# Shaping a minibinder for an archaeal helix-turn-helix protein

The target was an HTH iclR-type domain-containing protein from a Thermoprotei archaeon: MGAVVKIVKCPKCKTEILIGQDELELAASKAKRGAGLYSLAFDHEDHVVVIYIDETGNIREVEAFPLLRSEVPLFVKIDIVPIPKPREKMPSLKRLSREELAVLCHCDGSTSLREISEALGIPYGRVKAIVETLYGAGYISKLKEVVLE

The starting binder had 63 residues: SPYERLFNNMATIREMLQEELREAMESGSPTAERDIRRLLDYISLVTGMMIETVKKYIAAQNQ

Predicted structure:
């Protein structure tokens, strides 16, 4: 574990999150391979704190998202496949953030949130939050649950 | 293939943005024009990321 370089306060529970040099360097490296940002996710029992780190290791945003628990047993994992609306029924795309656009580009009706998270280097909780926003805003027609083996 | 569906979805999104760009140009909205052009430039980056991801999965399957 490297020296502490950043201290981040959770916006929901106020707990301090310590980010070491090794963690920042890895995140910056992954941001270069992703959408120019990489998110570190910290589970706080009933919410996830997402810390968004750019290619230079700077913290760009800190958000807290509710952690939704599955009713299935711990060893059975569930994922979600977003089904996009037909193009003629989608709202305008011009107001989407870059991150929302990247996620929507991956919502092809066959790609799961886990796969989107891996492809973009965005934490699962953040991808899920974005997909739920796109669903509520009318870009996604259905959130199909799948059981992982 | 699952990658074909993914690339086709991205192409659809690009076409939709291109149509919105034409509409913004016709209406004389420079701010909308600029924002849409930035999103179109970004889609090229996302395509490259997708190609690299496919290469990694293919390499992993061959081990």

The binder laid two helices against the target. The first ran from the target's Asp108 loop, past Cys105 and Arg87, to Ser92 and Leu93. The second crossed the target's Lys94, Arg98 and Leu101.

All the structures and binding outcomes here were computed, not measured in a laboratory. Each candidate was a variant of the incumbent, the best binder so far, and was compared with it.

## 1. Position 56

We begin on the second helix, with glutamate in place of Lys56, which had no steady hold on the target. The model rated this candidate less likely to bind. Glu56 found no partner either, and the binder's Arg5 lost a hydrogen bond to the target's Asp108 backbone. Nothing local explained the decline.

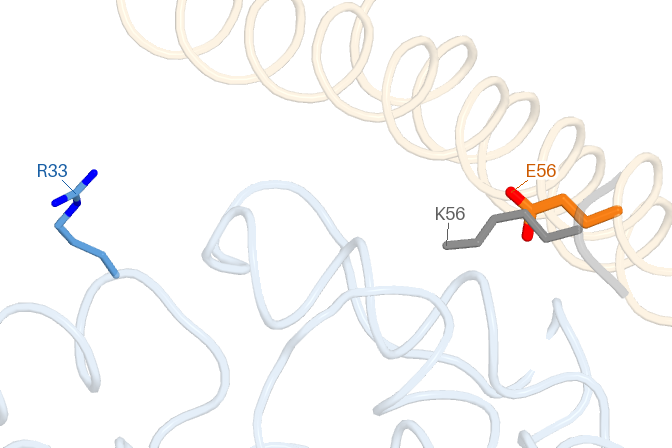
Glutamate in place of Lys56, with target Arg33; in the close-ups, old side chains are gray, new ones orange and target residues blue. Only one of the repeated predictions is pictured each time, with dashes for its possible hydrogen bonds; some don't hold up in repeat predictions, and the text doesn't count them.

## 2. Position 57

Next came aspartate in place of Tyr57, another residue without a lasting target contact. The predicted chance of binding hardly moved, and the incumbent stayed. Asp57 also lay clear of the target, which probably explains the indifference.

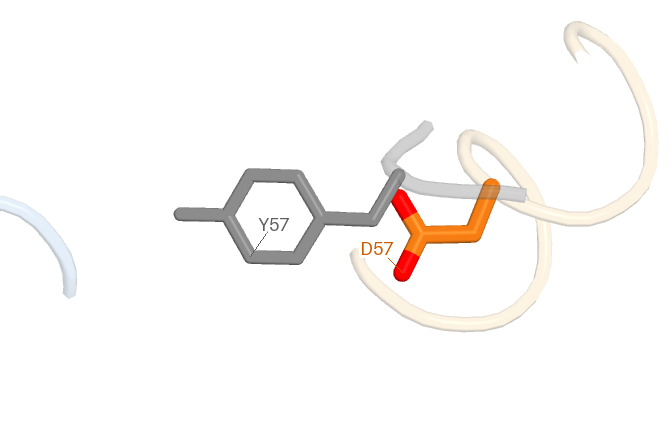
Aspartate in place of Tyr57, with the old binder laid onto the new pose and no target residue close enough to draw.

## 3. Position 5

On the first helix, histidine went in place of Arg5, which had rested on the target's Asp108 and hydrogen-bonded to its backbone and to Ser110. By the model, this candidate was more likely to bind, and it became the incumbent. His5 kept only the packing against Asp108, so the contacts did not account for the gain.

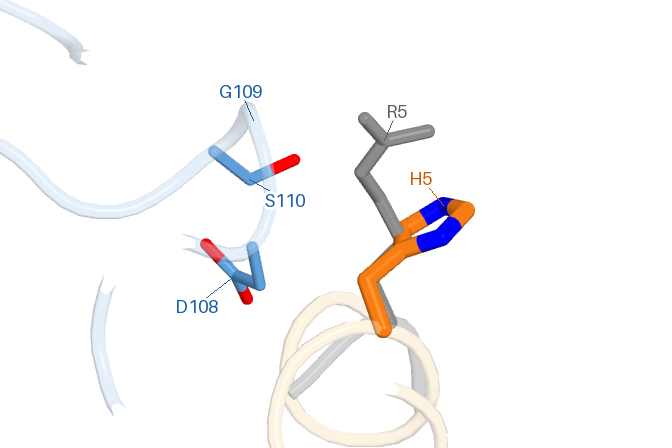
Histidine in place of Arg5, beside target Asp108, Gly109 and Ser110.

## 4. Positions 9 and 42

Here we had phenylalanine in place of Asn9 and histidine in place of Tyr42. The asparagine had touched the target's Asp108 and hydrogen-bonded to the backbone of Leu104, Cys105 and Cys107, while the tyrosine had leaned on Arg98. Binding became far more likely in the model, and both substitutions were carried forward.

The pose shifted. Phe9 nestled among the target's Pro84, Met90, Cys105, Cys107 and Asp108. His42 met Lys94 and Leu101 and hydrogen-bonded to the Leu96 backbone. Burying a ring in a largely nonpolar pocket and adding a polar anchor could both have helped, but their shares could not be separated.

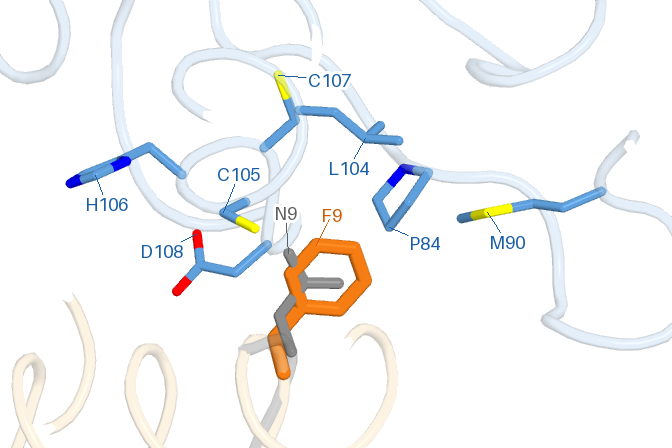
Phenylalanine in place of Asn9, among target Pro84, Met90 and Leu104 through Asp108.

## 5. Position 19

This candidate carried tyrosine in place of Glu19, which only grazed the target's Arg87. It came out far less likely to bind, and the model could not place it with confidence. Perhaps a bulky ring fitted poorly here, or the acid near the arginine was missed.

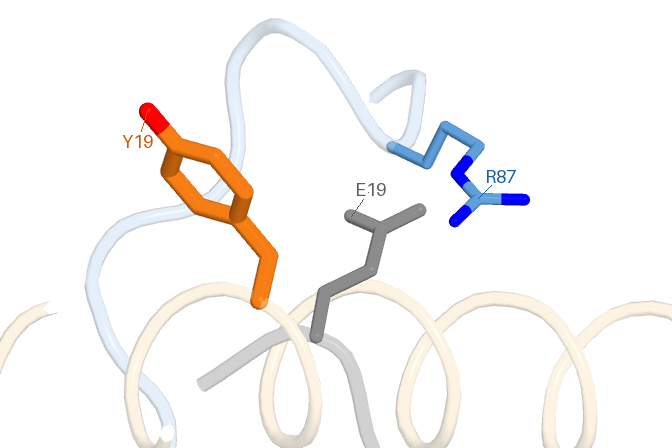
Tyrosine in place of Glu19, laid onto the earlier pose near target Arg87.

## 6. Positions 9 and 45

Now take leucine in place of Phe9, the pocket's occupant, and alanine in place of Leu45, which lay against the target's Arg98. Together they made binding less likely, by the model. Ala45 still touched Arg98, but Leu9 no longer reached the target's Pro84 or Met90. An underfilled pocket was a plausible cause, though either substitution could have contributed.

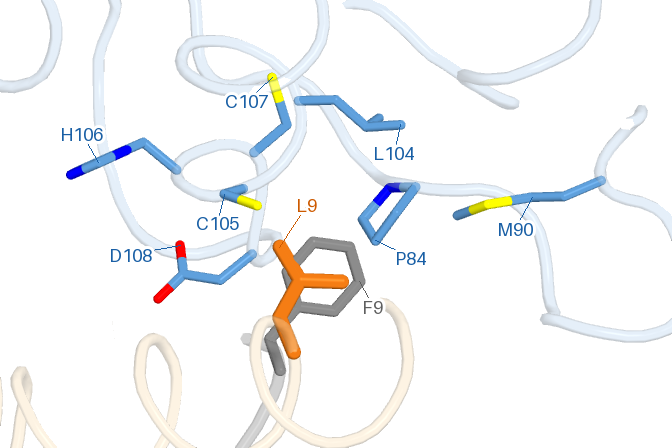
Leucine in place of Phe9, with target Pro84, Met90 and Leu104 through Asp108.

## 7. Positions 35 and 42

Tyrosine went in place of Asp35, which formed a salt bridge with the target's Lys94, and valine in place of His42, the partner of Lys94, Leu96 and Leu101. The modelled likelihood of binding fell steeply.

Tyr35 touched Lys94 without the charge pairing, Val42 kept only Leu101, and the binder's Arg38 let go of the target's Arg95. Losing several polar links along one loop probably mattered, but neither substitution could be blamed alone.

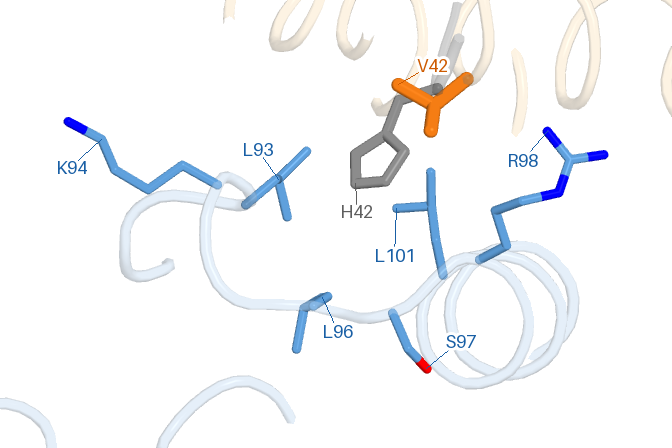
Valine in place of His42, facing target Lys94, Leu96, Arg98 and Leu101.

## 8. Position 6

The next substitution was phenylalanine in place of Leu6, which sat against the target's His106 and Asp108 and hydrogen-bonded to the latter through its own backbone. The model found this binder much less likely to bind and gave no reliable pose. The space may have been too tight for a rigid ring.

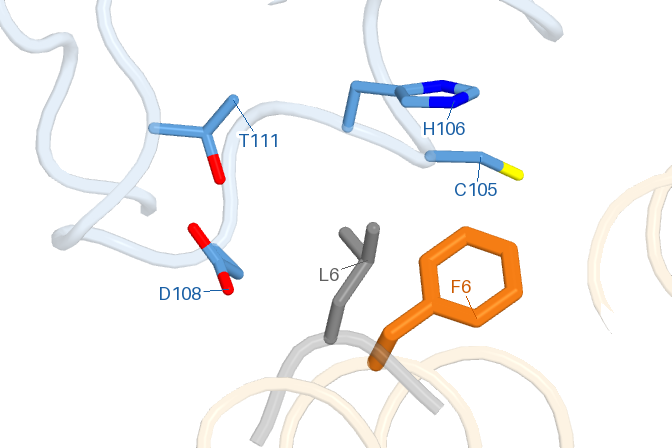
Phenylalanine in place of Leu6, laid onto the earlier pose by target Cys105, His106, Asp108 and Thr111.

## 9. Position 9

Consider aspartate in place of Phe9, whose ring spanned the target's pocket from Pro84 to Asp108. Predicted binding became far less likely. No convincing complex emerged, presumably because a small acid both left the nonpolar pocket unfilled and brought negative charge close to Asp108.

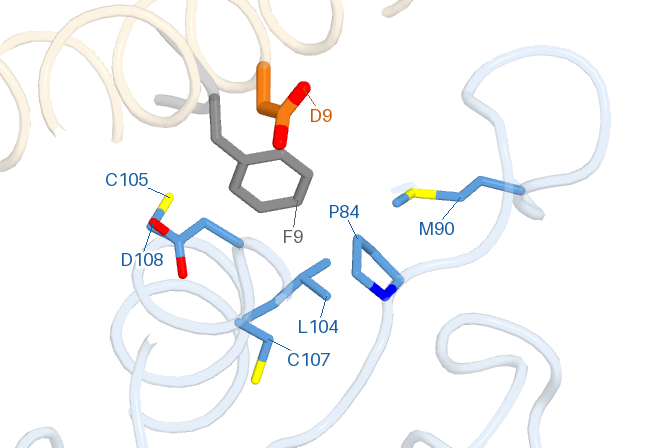
Aspartate in place of Phe9, laid onto the earlier pose among target Pro84, Met90, Cys105 and Asp108.

## 10. Position 5

Arginine then returned in place of His5, which by now both touched the target's Asp108 and hydrogen-bonded to its backbone. This candidate was more likely to bind, according to the model, and took over as incumbent.

Arg5 lay against the target's Ser110 and hydrogen-bonded to it, while the binder's Leu6 lost its backbone bond to Asp108. Why the earlier preference reversed was unclear, though the pose had shifted in between, and the better residue may depend on that setting.

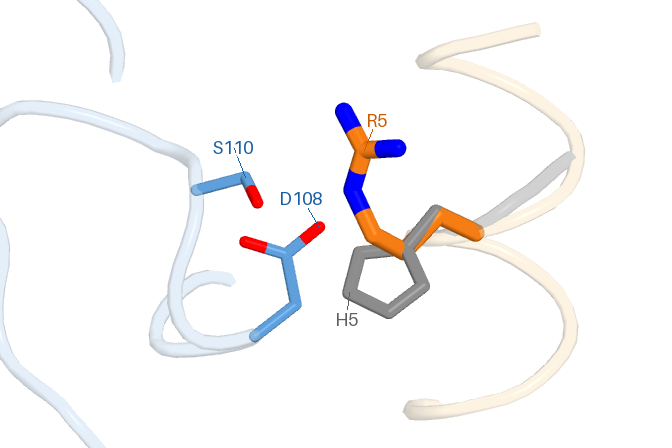
Arginine in place of His5, by target Asp108 and Ser110, with the old binder laid onto the new pose.

## 11. Position 38

Here glutamate stood in place of Arg38, which touched the target's Arg33 and hydrogen-bonded to the backbone of Arg33, Lys94, Arg95 and Leu96. The model judged binding far less likely. Glu38 held nothing steadily, the pose moved, and the binder's Asp35 lost its salt bridge to Lys94. Arginine can donate hydrogen bonds to several backbone carbonyls at once and glutamate cannot, so an anchor had probably gone.

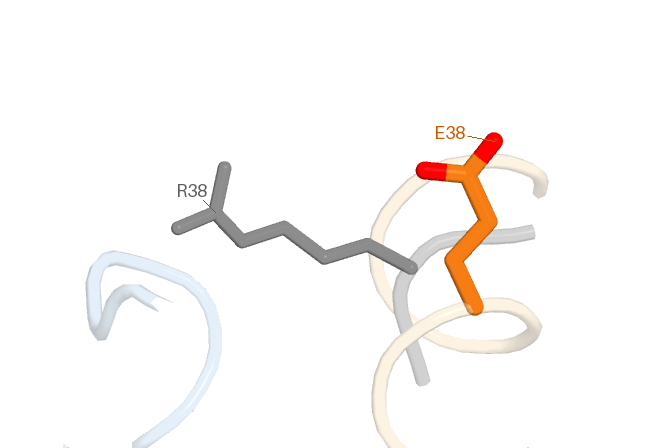
Glutamate in place of Arg38, with the old binder laid onto the new pose and no target residue near enough to show.

## 12. Position 15

Then came leucine in place of Glu15, a salt-bridge partner of the target's Arg87. The computed chance of binding dropped sharply. Leu15 made no lasting contact, suggesting that charge was what made this position useful.

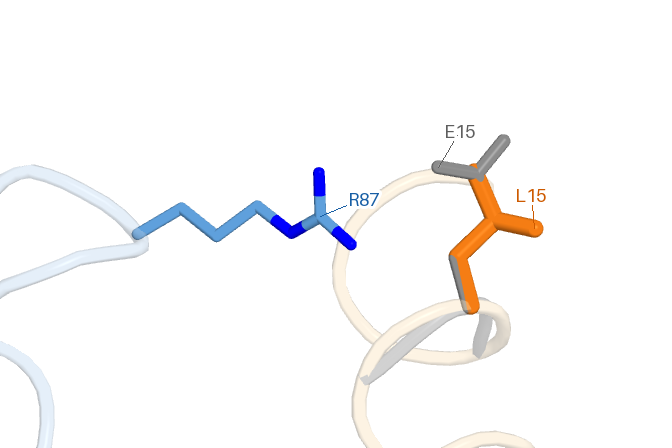
Leucine in place of Glu15, near target Arg87.

## 13. Position 12

One turn away, glutamine went in place of Thr12, which nestled against the same target arginine. This candidate was far less likely to bind, by the model, and its placement was uncertain. The longer side chain may have crowded Arg87.

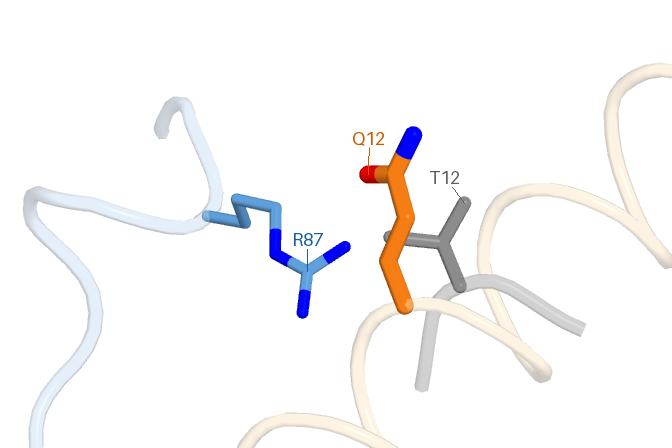
Glutamine in place of Thr12, laid onto the earlier pose beside target Arg87.

## 14. Positions 5 and 15

This pairing put threonine in place of Arg5, which held the target's Ser110, and arginine in place of Glu15, which held Arg87. The model made binding much less likely and offered no dependable pose. Arg15 would have set like charges face to face, a reasonable suspect given the leucine result, although the shorter Thr5 may also have hurt.

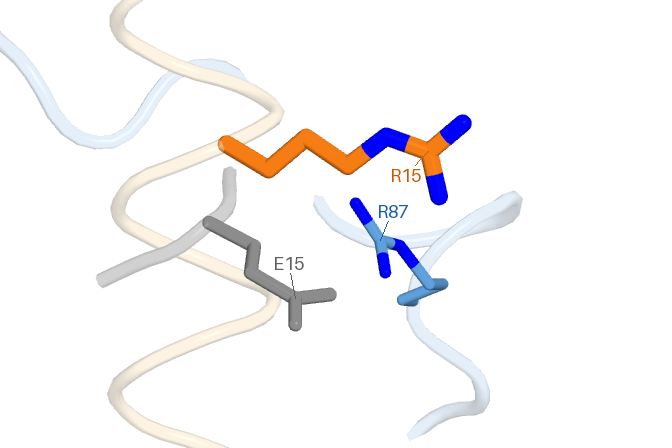
Arginine in place of Glu15, laid onto the earlier pose opposite target Arg87.

## 15. Position 19

We next had aspartate in place of Glu19, which had no steady target partner in this incumbent. The candidate was about as likely to bind, by the model, and was not adopted. Asp19 did form a salt bridge with the target's Arg87, but that arginine was already paired with the binder's Glu15, so another acid may have added little.

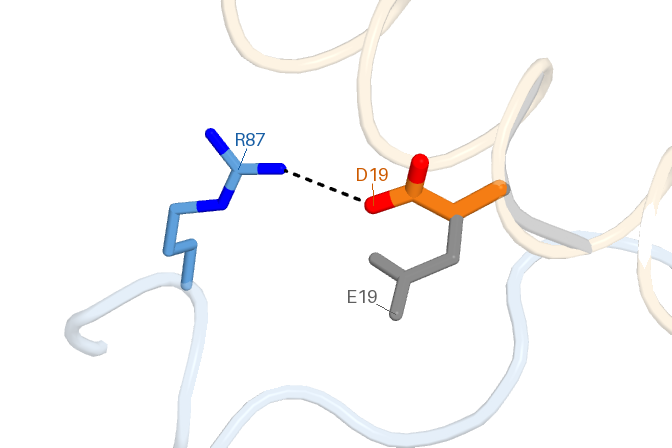
Aspartate in place of Glu19, beside target Arg87.

## 16. Positions 6 and 45

Asparagine went in place of Leu6, which touched the target's His106 and Asp108, and tyrosine in place of Leu45, which touched Arg98. In the model, the pair was less likely to bind.

Asn6 exchanged its packing for a hydrogen bond to the target's Cys105 backbone, while Tyr45 kept Arg98 and added Ala102. The lost leucine packing may have outweighed these additions, but the two effects were entangled.

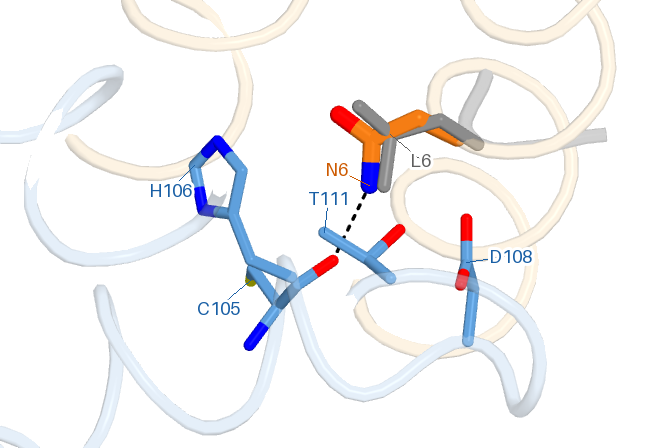
Asparagine in place of Leu6, with target Cys105, His106, Asp108 and Thr111.

## 17. Position 45

Now take aspartate in place of Leu45, the neighbour of the target's Arg98. Binding was predicted to be far less likely, with no trustworthy pose. An acid beside an arginine sounds attractive, but leucine probably covered the nonpolar stem of Arg98, near Leu101 and Ala102, where a charge would be costly to bury.

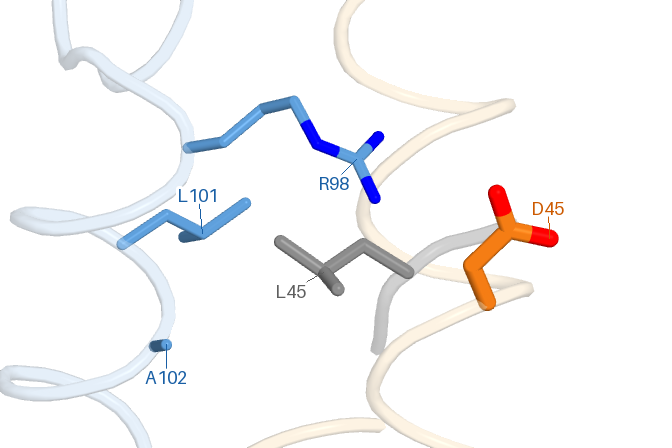
Aspartate in place of Leu45, laid onto the earlier pose by target Arg98, Leu101 and Ala102.

## 18. Position 20

This candidate had aspartate in place of Glu20, which lay against the target's Ser92 and Leu93 and hydrogen-bonded to Ser92 and the Leu93 backbone. The model rated it far less likely to bind.

Asp20 kept both hydrogen bonds but lost the packing on Leu93. Elsewhere, the binder's Arg5 lost its bond to Ser110, and His42 its contact with Lys94. Reaching the same partners with a shorter side chain may have strained the wider fit.

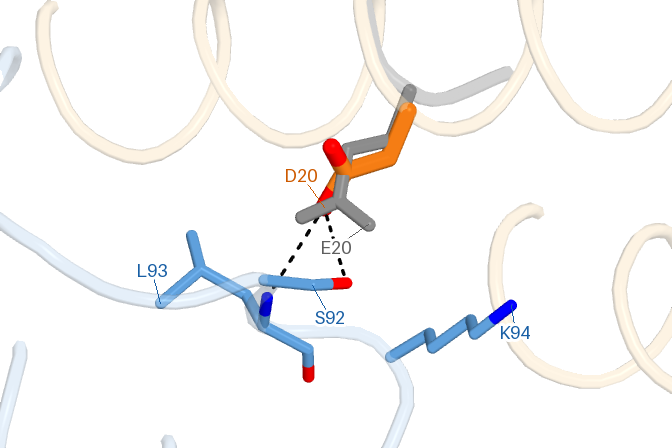
Aspartate in place of Glu20, with target Ser92, Leu93 and Lys94.

## What the target wanted

The best design overall was candidate 10: SPYERLFNFMATIREMLQEELREAMESGSPTAERDIRRLLDHISLVTGMMIETVKKYIAAQNQ

It differed from the start only by phenylalanine in place of Asn9 and histidine in place of Tyr42. By the model, it was far more likely to bind than the starting design, and its interface was confidently predicted.

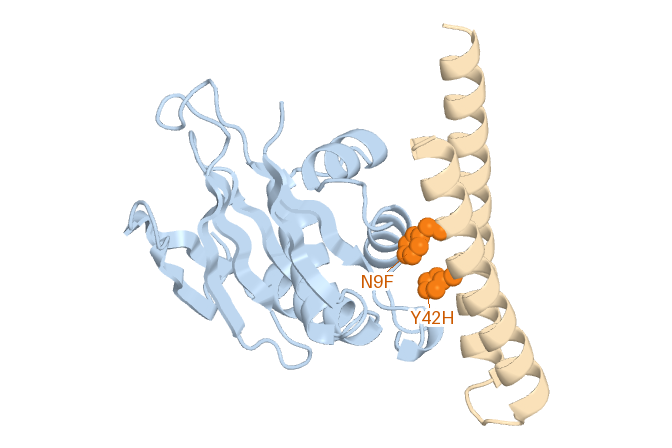
The final complex, with the target pale blue, the binder pale orange and the side chains that differ from the start as orange spheres.

On the binder's first helix, the predictions favored a large nonpolar ring at 9 for the target's Pro84 and Cys105 pocket, with leucine at 6 and, in the final setting, arginine at 5. They favored compact threonine at 12 and an acid at 15 for the target's Arg87, and glutamate's full reach at 20. The binder's Met10, Ile13, Met16 and Leu17 supplied further nonpolar packing but were never varied.

On the second helix, they favored arginine at 38 for the target's backbone around Lys94, and leucine at 45 against Arg98. Aspartate at 35 and histidine at 42 also looked useful, though neither was tested alone.

The predictions counselled against rings at 6 or 19, acids at 9, 38, 45 or 56, glutamine at 12, removing the acid at 15, and shortening the side chain at 20.